Student: The target is a DRTGG domain-containing protein from Bacillota.

Target sequence: MTLREIQSCLEAQVCCCEDSLDRKVCSGCGADLMSDVLAFVKDDTLLLSGMNNTHVVRTAEMLDVPCIVMVRGKVPHEDVLEMAREAGVVIMYTQLSMFTACGILYEKGLRGCAPAESGGSHG

Starting minibinder: SSRVRRKNKLMVKLVADLVGAPPEPVLREVERMSEDELREMAAHPEESAEIVMREFAELVPISPALFEEVKFITTLAYKRIAQ

Here is the predicted structure of the unmutated complex.
């Protein structure tokens, strides 16, 4: 899925790096703990989160995450946006809850970073 | 590779933010290390996380609880750098 398709599906508002909406993601992960992000998120993973701080942006940059979707209408703080612009990380927000946002993307064919997918096997 | 150095620098900035320390003294150490040395650190994530945390503890006071919490995060970051 492209980030433009994700924006449309989630009725999300793009807050920075809007020139990058043709980038694609291969998986999605919803996480509200930085340790879970570091343990499960891969390259080219869409991160959905309720975290609204600069730590989530630094973690996304370190993991080569192209986009963070903030859920429950959480408008990113200005320091978060400044860091995201420097990192080239797209931030958008949606009024949807985590479960609903993830469910919509799952119906569109996006899949998670569950351990079975992180290993490259389905066993 | 340049990816290993870049991810190490990003990890240092993250840890500095978490403990409220300036990142520059530790970033300077990373800049002096070879890529092979940086890979070797990532191959021993728990030991290397302890080293990074002790360096930051020389710059700012870090409570024992915060030290262990951020050391755990740093260990996970090193595991991702090693991939």
């Amino acid at each position: 899925m492209t980030l433009r398709e994700i924006q449309s599906c989630l009725e999300a508002q793009v807050c920075c790096c809007e020139d990058s909406l043709d980038r694609k993601v291969c998986s999605g992960c919803g996480a509200d703990l930085m340790s879970d992000v570091l343990a499960f998120v891969k390259d080219d993973t869409l991160l959905l989160s309720g975290m609204n701080n600069t730590h989530v942006v630094r973690t996304a940059e370190m993991l080569d995450v192209p986009c963070i979707v903030m859920v429950r209408g959480k408008v990113p703080h200005e320091d978060v946006l400044e860091m995201a612009r420097e990192a080239g990380v797209v931030i958008m927000y949606t009024q949807l809850s985590m479960f609903t946002a993830c469910g919509i993307l799952y119906e569109k064919g996006l899949r998670g970073c569950a351990p079975a997918e992180s290993g490259g096997s389905h066993g | 590779s340049s990816r290993v150095r870049r991810k190490n620098k990003l990890m240092v900035k993250l840890v500095a933010d978490l403990v409220g320390a300036p990142p520059e003294p530790v970033l300077r150490e990373v800049e002096r290390m070879s890529e092979d040395e940086l890979r070797e650190m990532a191959a021993h994530p728990e030991e290397s996380a302890e080293i990074v945390m002790r360096e930051f503890a020389e710059l700012v006071p870090i409570s024992p609880a915060l030290f262990e919490e951020v050391k755990f995060i740093t260990t996970l970051a090193y595991k991702r750098i090693a991939q």

Tutor: All structures and outcomes here are computed predictions, and none is an assay measurement.

Student: What do the binder swaps L14G and L76E do?

Tutor: They are predicted to destabilize the complex severely, so the start remains the parent, the design we build on. L14 lay against target H55, and L76 against target S35 and L38. No reliable pose emerges, but losing two greasy side chains is a plausible cause.

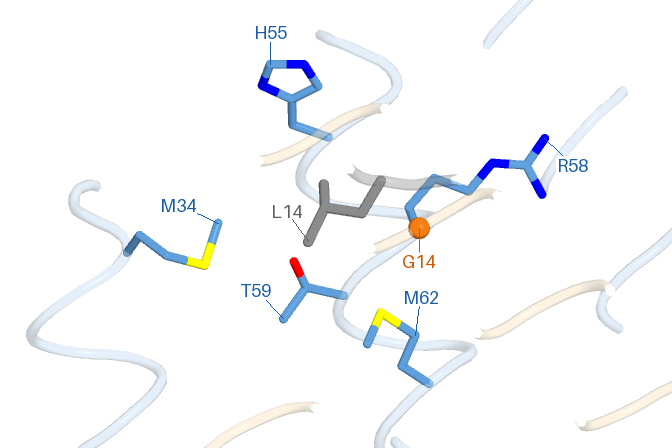
Binder swap L14G near target M34, H55 and R58, with the old side chain gray, the new one orange and target residues blue. The close-ups each come from a single predicted structure, whose polar contacts are dashed; the text counts only contacts that most of the models share.

Student: And L76K with A77V?

Tutor: This design scores below the parent. K76 still meets target S35 and L38, while V77 keeps target M62 and adds L38. A charge or extra bulk may suit this largely nonpolar patch poorly.

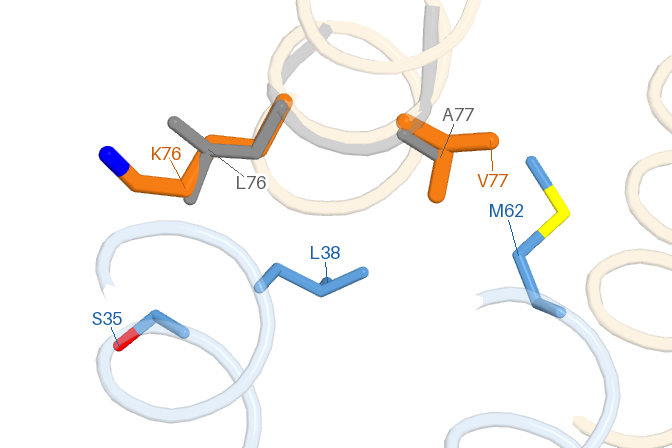
L76K and A77V beside target S35, L38 and M62.

Student: How about D17E and L18E?

Tutor: Predicted binding is worse. E17 keeps the salt bridge to target R58 and adds a hydrogen bond to target H55. E18 retains H55 but loses leucine's contact with target M34, perhaps the costlier change.

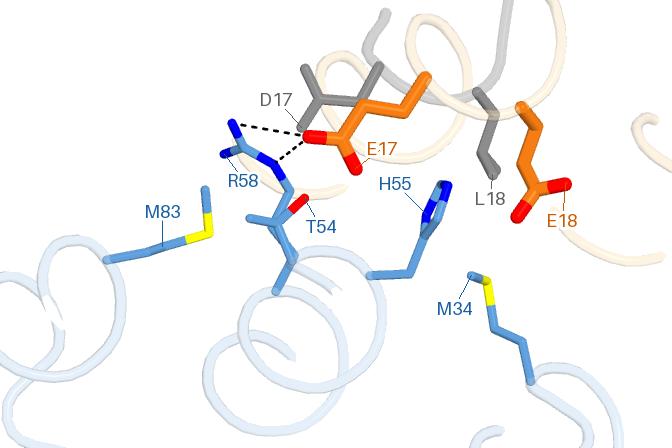
D17E and L18E near target M34, H55 and R58.

Student: L10K with D17H?

Tutor: That scores far below the parent. K10 stays against target E61 and M62 and gains a salt bridge to target D64. H17 hydrogen-bonds to target T54 but gives up the R58 bridge, and binder L14 leaves target H55. The new polar contacts apparently don't compensate.

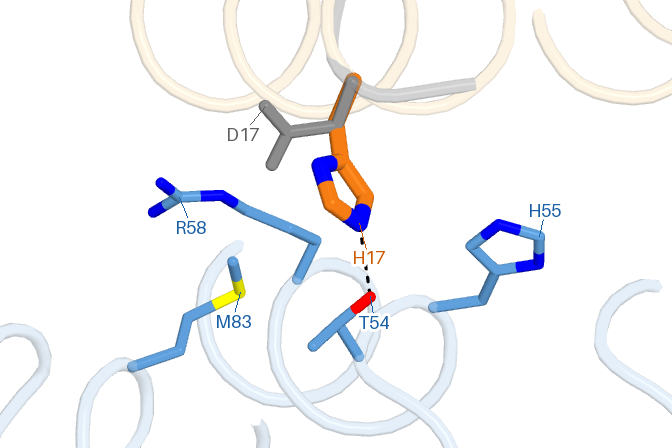
D17H near target T54, H55 and R58, with the old binder laid onto the new pose.

Student: What about N8S and R80Q?

Tutor: The pair is predicted to stabilize the complex and becomes the parent. Position 8 has no lasting target contact either way. Q80 keeps arginine's hydrogen bonds to the backbone of target L38 and V41, and binder I81 now reaches target M62. A neutral amide seems sufficient there, though neither swap can take sole credit.

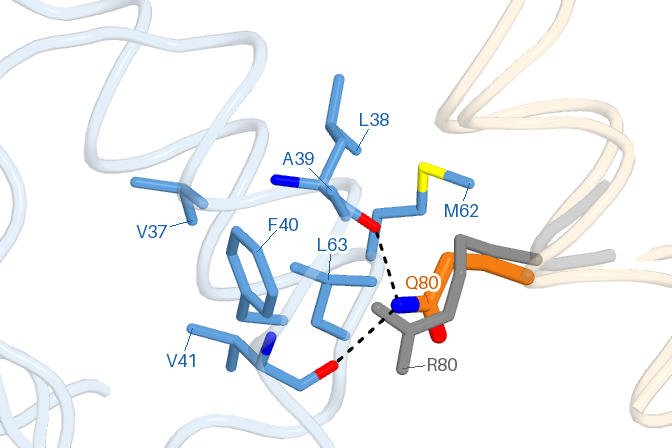
R80Q beside target L38, V41 and L63.

Student: R6E and I73L?

Tutor: Predicted binding is about level, so the parent stays. I73 only grazed target L38, whereas L73 rests against target M34, S35 and L38. E6, however, loses the salt bridge to target D64. A gain and a loss may cancel.

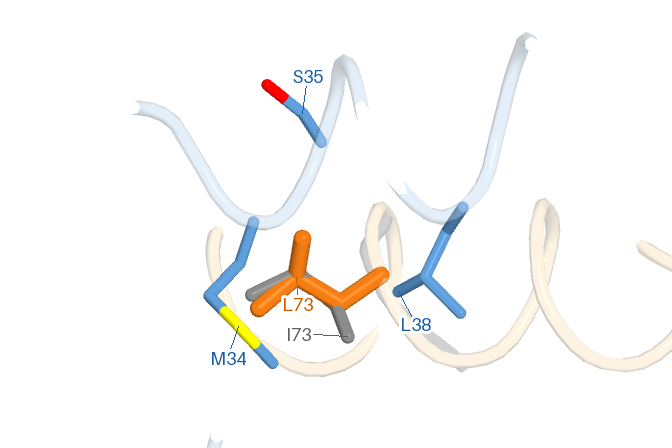
I73L beside target M34, S35 and L38.

Student: What happens with P23A and R28K?

Tutor: The design scores much like the parent and isn't kept. Both positions lie in the binder's second helix, without steady target contact before or after.

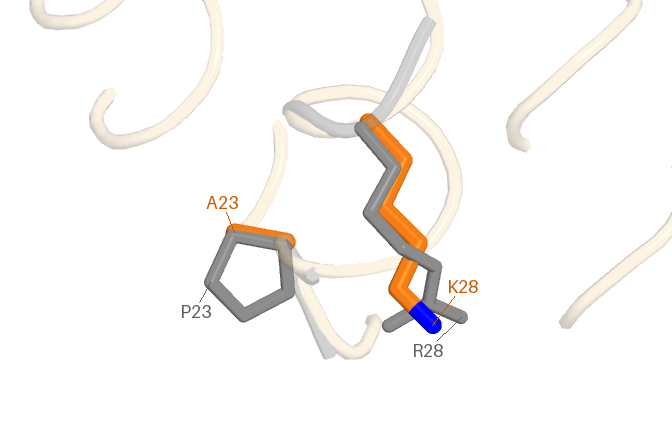
P23A and R28K, with no target residue close enough to draw.

Student: And E35D with F72H?

Tutor: The prediction hardly moves, and neither carries forward. Binder position 35 stays off the interface. F72 leaned on target S35, which H72 only brushes, suggesting that this contact matters little.

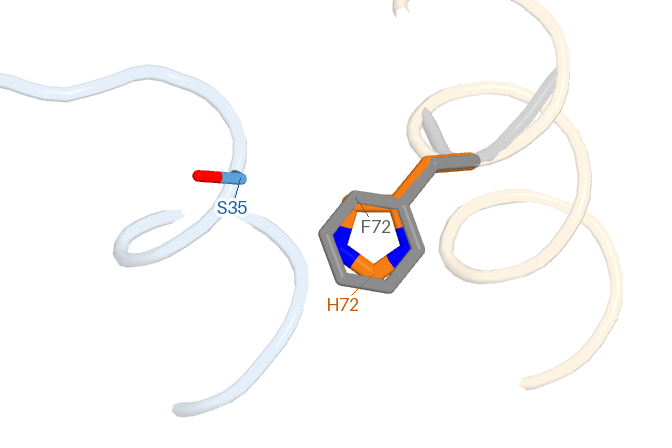
F72H beside target S35.

Student: D17Y and L76Y?

Tutor: They are predicted to bind far worse. Tyrosine cannot replace D17's charge pairing with target R58, and it may be too bulky for L76's place against target S35 and L38. Without a dependable pose, that remains inference.

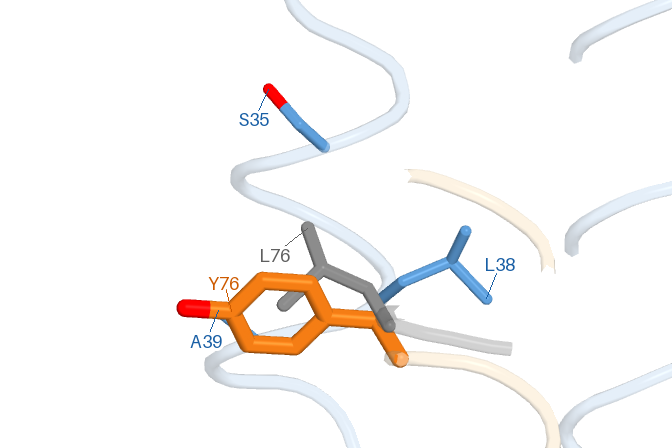
L76Y near target S35, L38 and A39.

Student: How do K7L and K13E fare?

Tutor: Far below the parent. K7 hydrogen-bonded to the backbone of target M62 and paired with target D64, while L7 merely touches M62. E13 gains a salt bridge to target R58, which sounds helpful, so losing K7's polar contacts is the likelier cause.

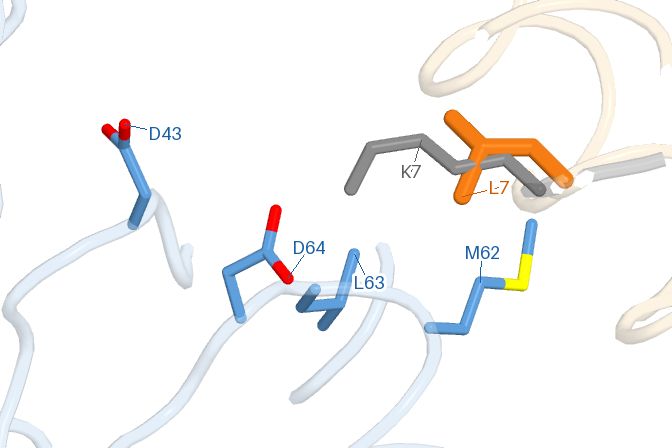
K7L near target M62, L63 and D64.

Student: R6Y with L76E?

Tutor: These are predicted to destabilize the complex greatly. Y6 trades the bridge to target D64 for a hydrogen bond to target E61. E76 loses target S35 and puts a charge against nonpolar L38, probably a poor match. Binder Q80 also loses its bond to target V41.

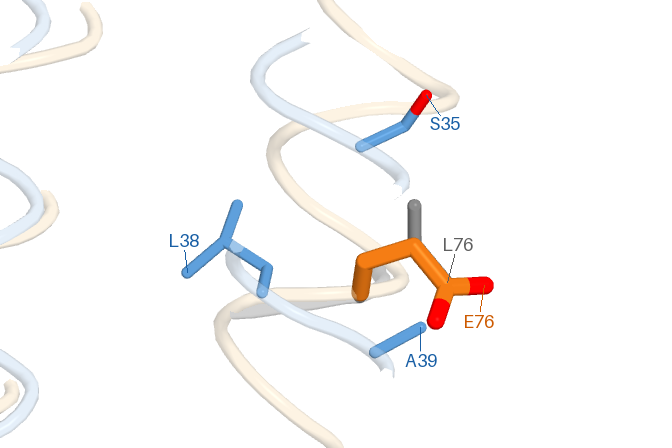
L76E near target S35, L38 and A39.

Student: What about R6M and M11L?

Tutor: Modelled binding is much worse. M6 drops the bridge to target D64, L11 scarcely reaches target M62 where methionine sat against it, and binder I81 loses M62 too. Since the R6E design also lost that bridge yet held level, thinner coverage of M62 may matter here.

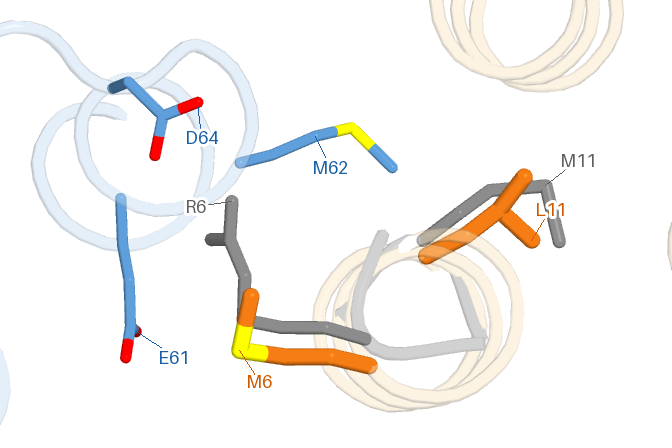
R6M and M11L near target E61, M62 and D64.

Student: L76F and A77G?

Tutor: The design falls far below the parent. F76 contacts target L38 and A39 instead of S35 and L38. G77 lacks the methyl group that met target M62, and glycine tends to weaken helices. Either could be responsible.

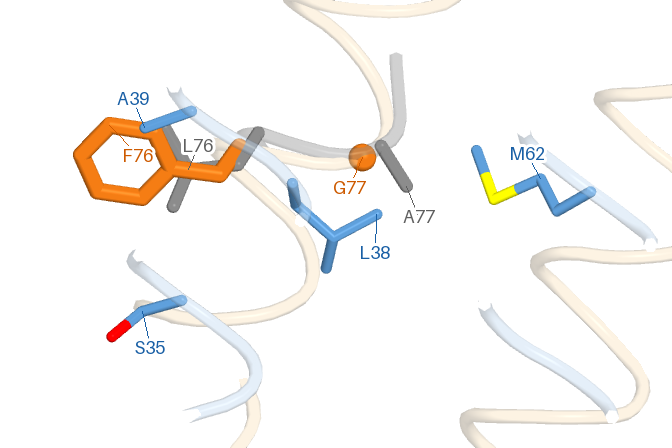
L76F and A77G beside target S35, L38, A39 and M62.

Student: And E40R with I73L?

Tutor: This is predicted to bind better and becomes the parent. L73 again spreads across target M34, S35 and L38, this time with binder R6 intact. Binder position 40 makes no steady target contact before or after. Fuller packing is the natural reading, though E40R may contribute indirectly.

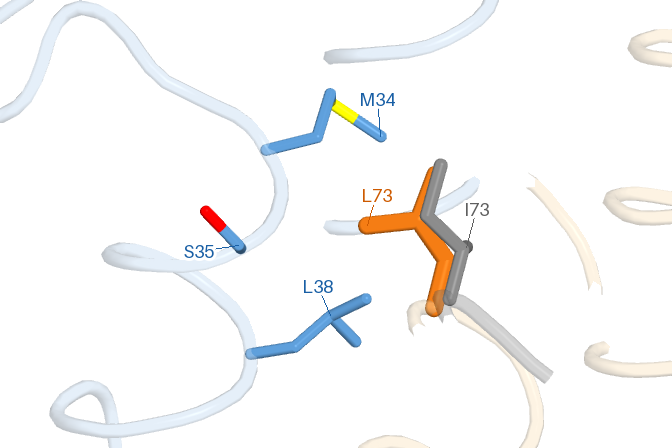
I73L against target M34, S35 and L38.

Student: L14Y and A77F?

Tutor: They score well below the parent, a large drop. Y14 keeps target R58, reaches M34 and hydrogen-bonds to T59, but both it and binder L18 lose target H55. F77 adds target L38 to M62. The two rings may be too large to let the helices settle.

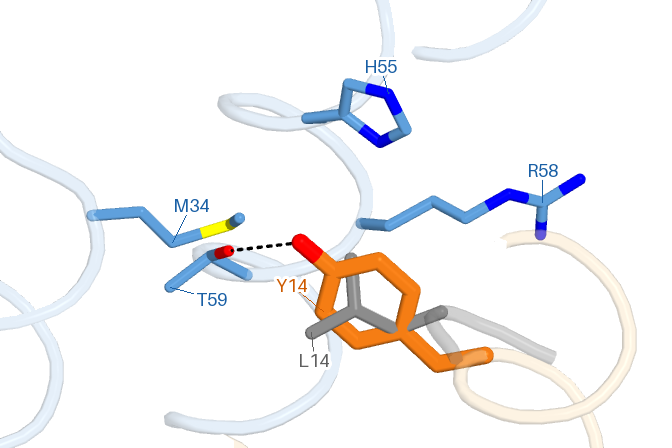
L14Y near target M34, H55, R58 and T59.

Student: What do D17E and E58K do?

Tutor: Together they are predicted to stabilize the complex, giving a new parent. E17 keeps the salt bridge to target R58, while binder position 58 stays off the interface. The contacts don't explain the gain, but it does point toward L18E as the trouble in the earlier D17E design.

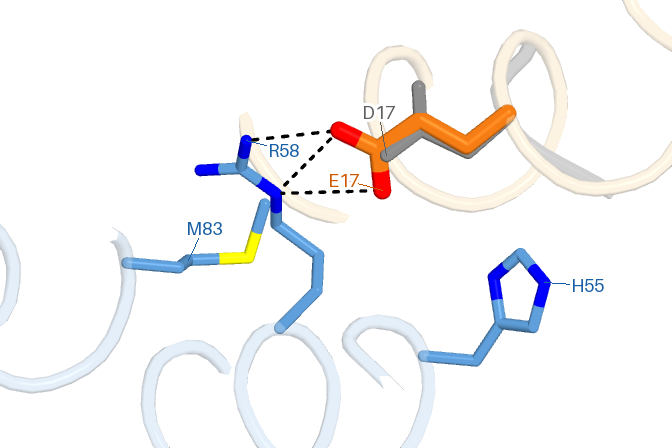
D17E near target H55 and R58.

Student: L10I with E17N?

Tutor: That is predicted to bind worse, so the parent stands. I10 keeps target E61 and M62 and adds R58. N17 hydrogen-bonds to target T54 and H55 but forfeits the R58 bridge. Every design without an acid at 17 has dropped, though always alongside another swap.

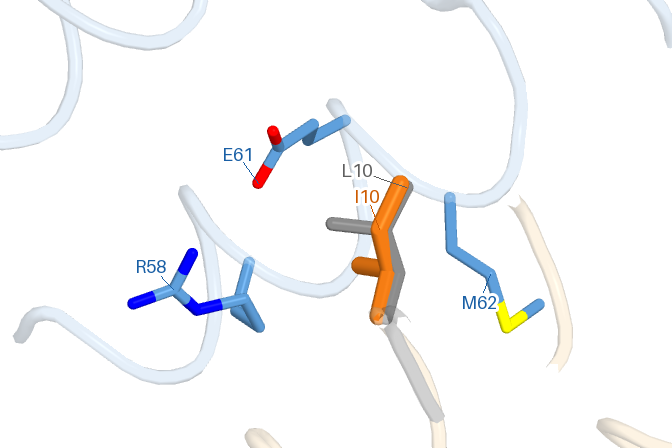
L10I beside target R58, E61 and M62.

Student: Which design is best overall?

Tutor: The one carrying N8S, D17E, E40R, E58K, I73L and R80Q, which scores far above the start and has a confidently predicted interface.

Final sequence: SSRVRRKSKLMVKLVAELVGAPPEPVLREVERMSEDELRRMAAHPEESAEIVMREFAKLVPISPALFEEVKFLTTLAYKQIAQ

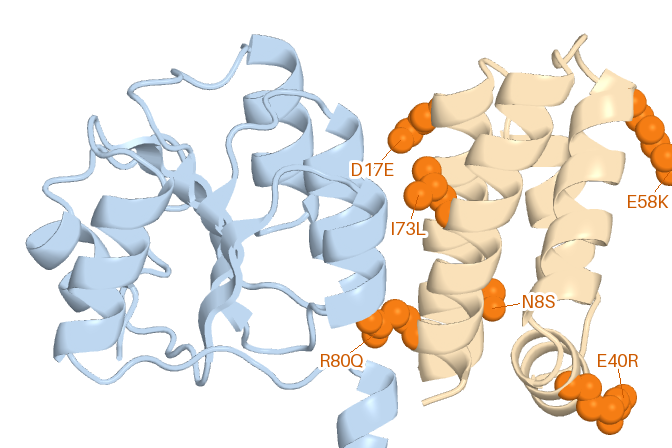
The final complex, with the target pale blue, the binder pale orange and side chains that differ from the start as orange spheres.

Student: So what does this target want from a binder?

Tutor: The predictions favor two helices, the binder's first and fifth, covering a largely nonpolar patch with polar contacts around it. In the first, L10 and M11 meet target M62, while L14 and L18 meet target H55. In the fifth, L73 and L76 cover target S35 and L38, and small A77 sits against M62.

Around these, they favor an acid at binder 17 for target R58, K7 and probably R6 for target D64, and Q80 for the backbone of target L38 and V41. Binder K79 also pairs with target E117, though no swap probes it.

Because the swaps come in pairs, blame is uncertain, but the predictions disfavor charges at binder 10, 18 and 76, aromatic rings at 14, 76 and 77, and glycine at 14 or 77. They also disfavor giving up the salt bridges at 7 or 17, even for new contacts.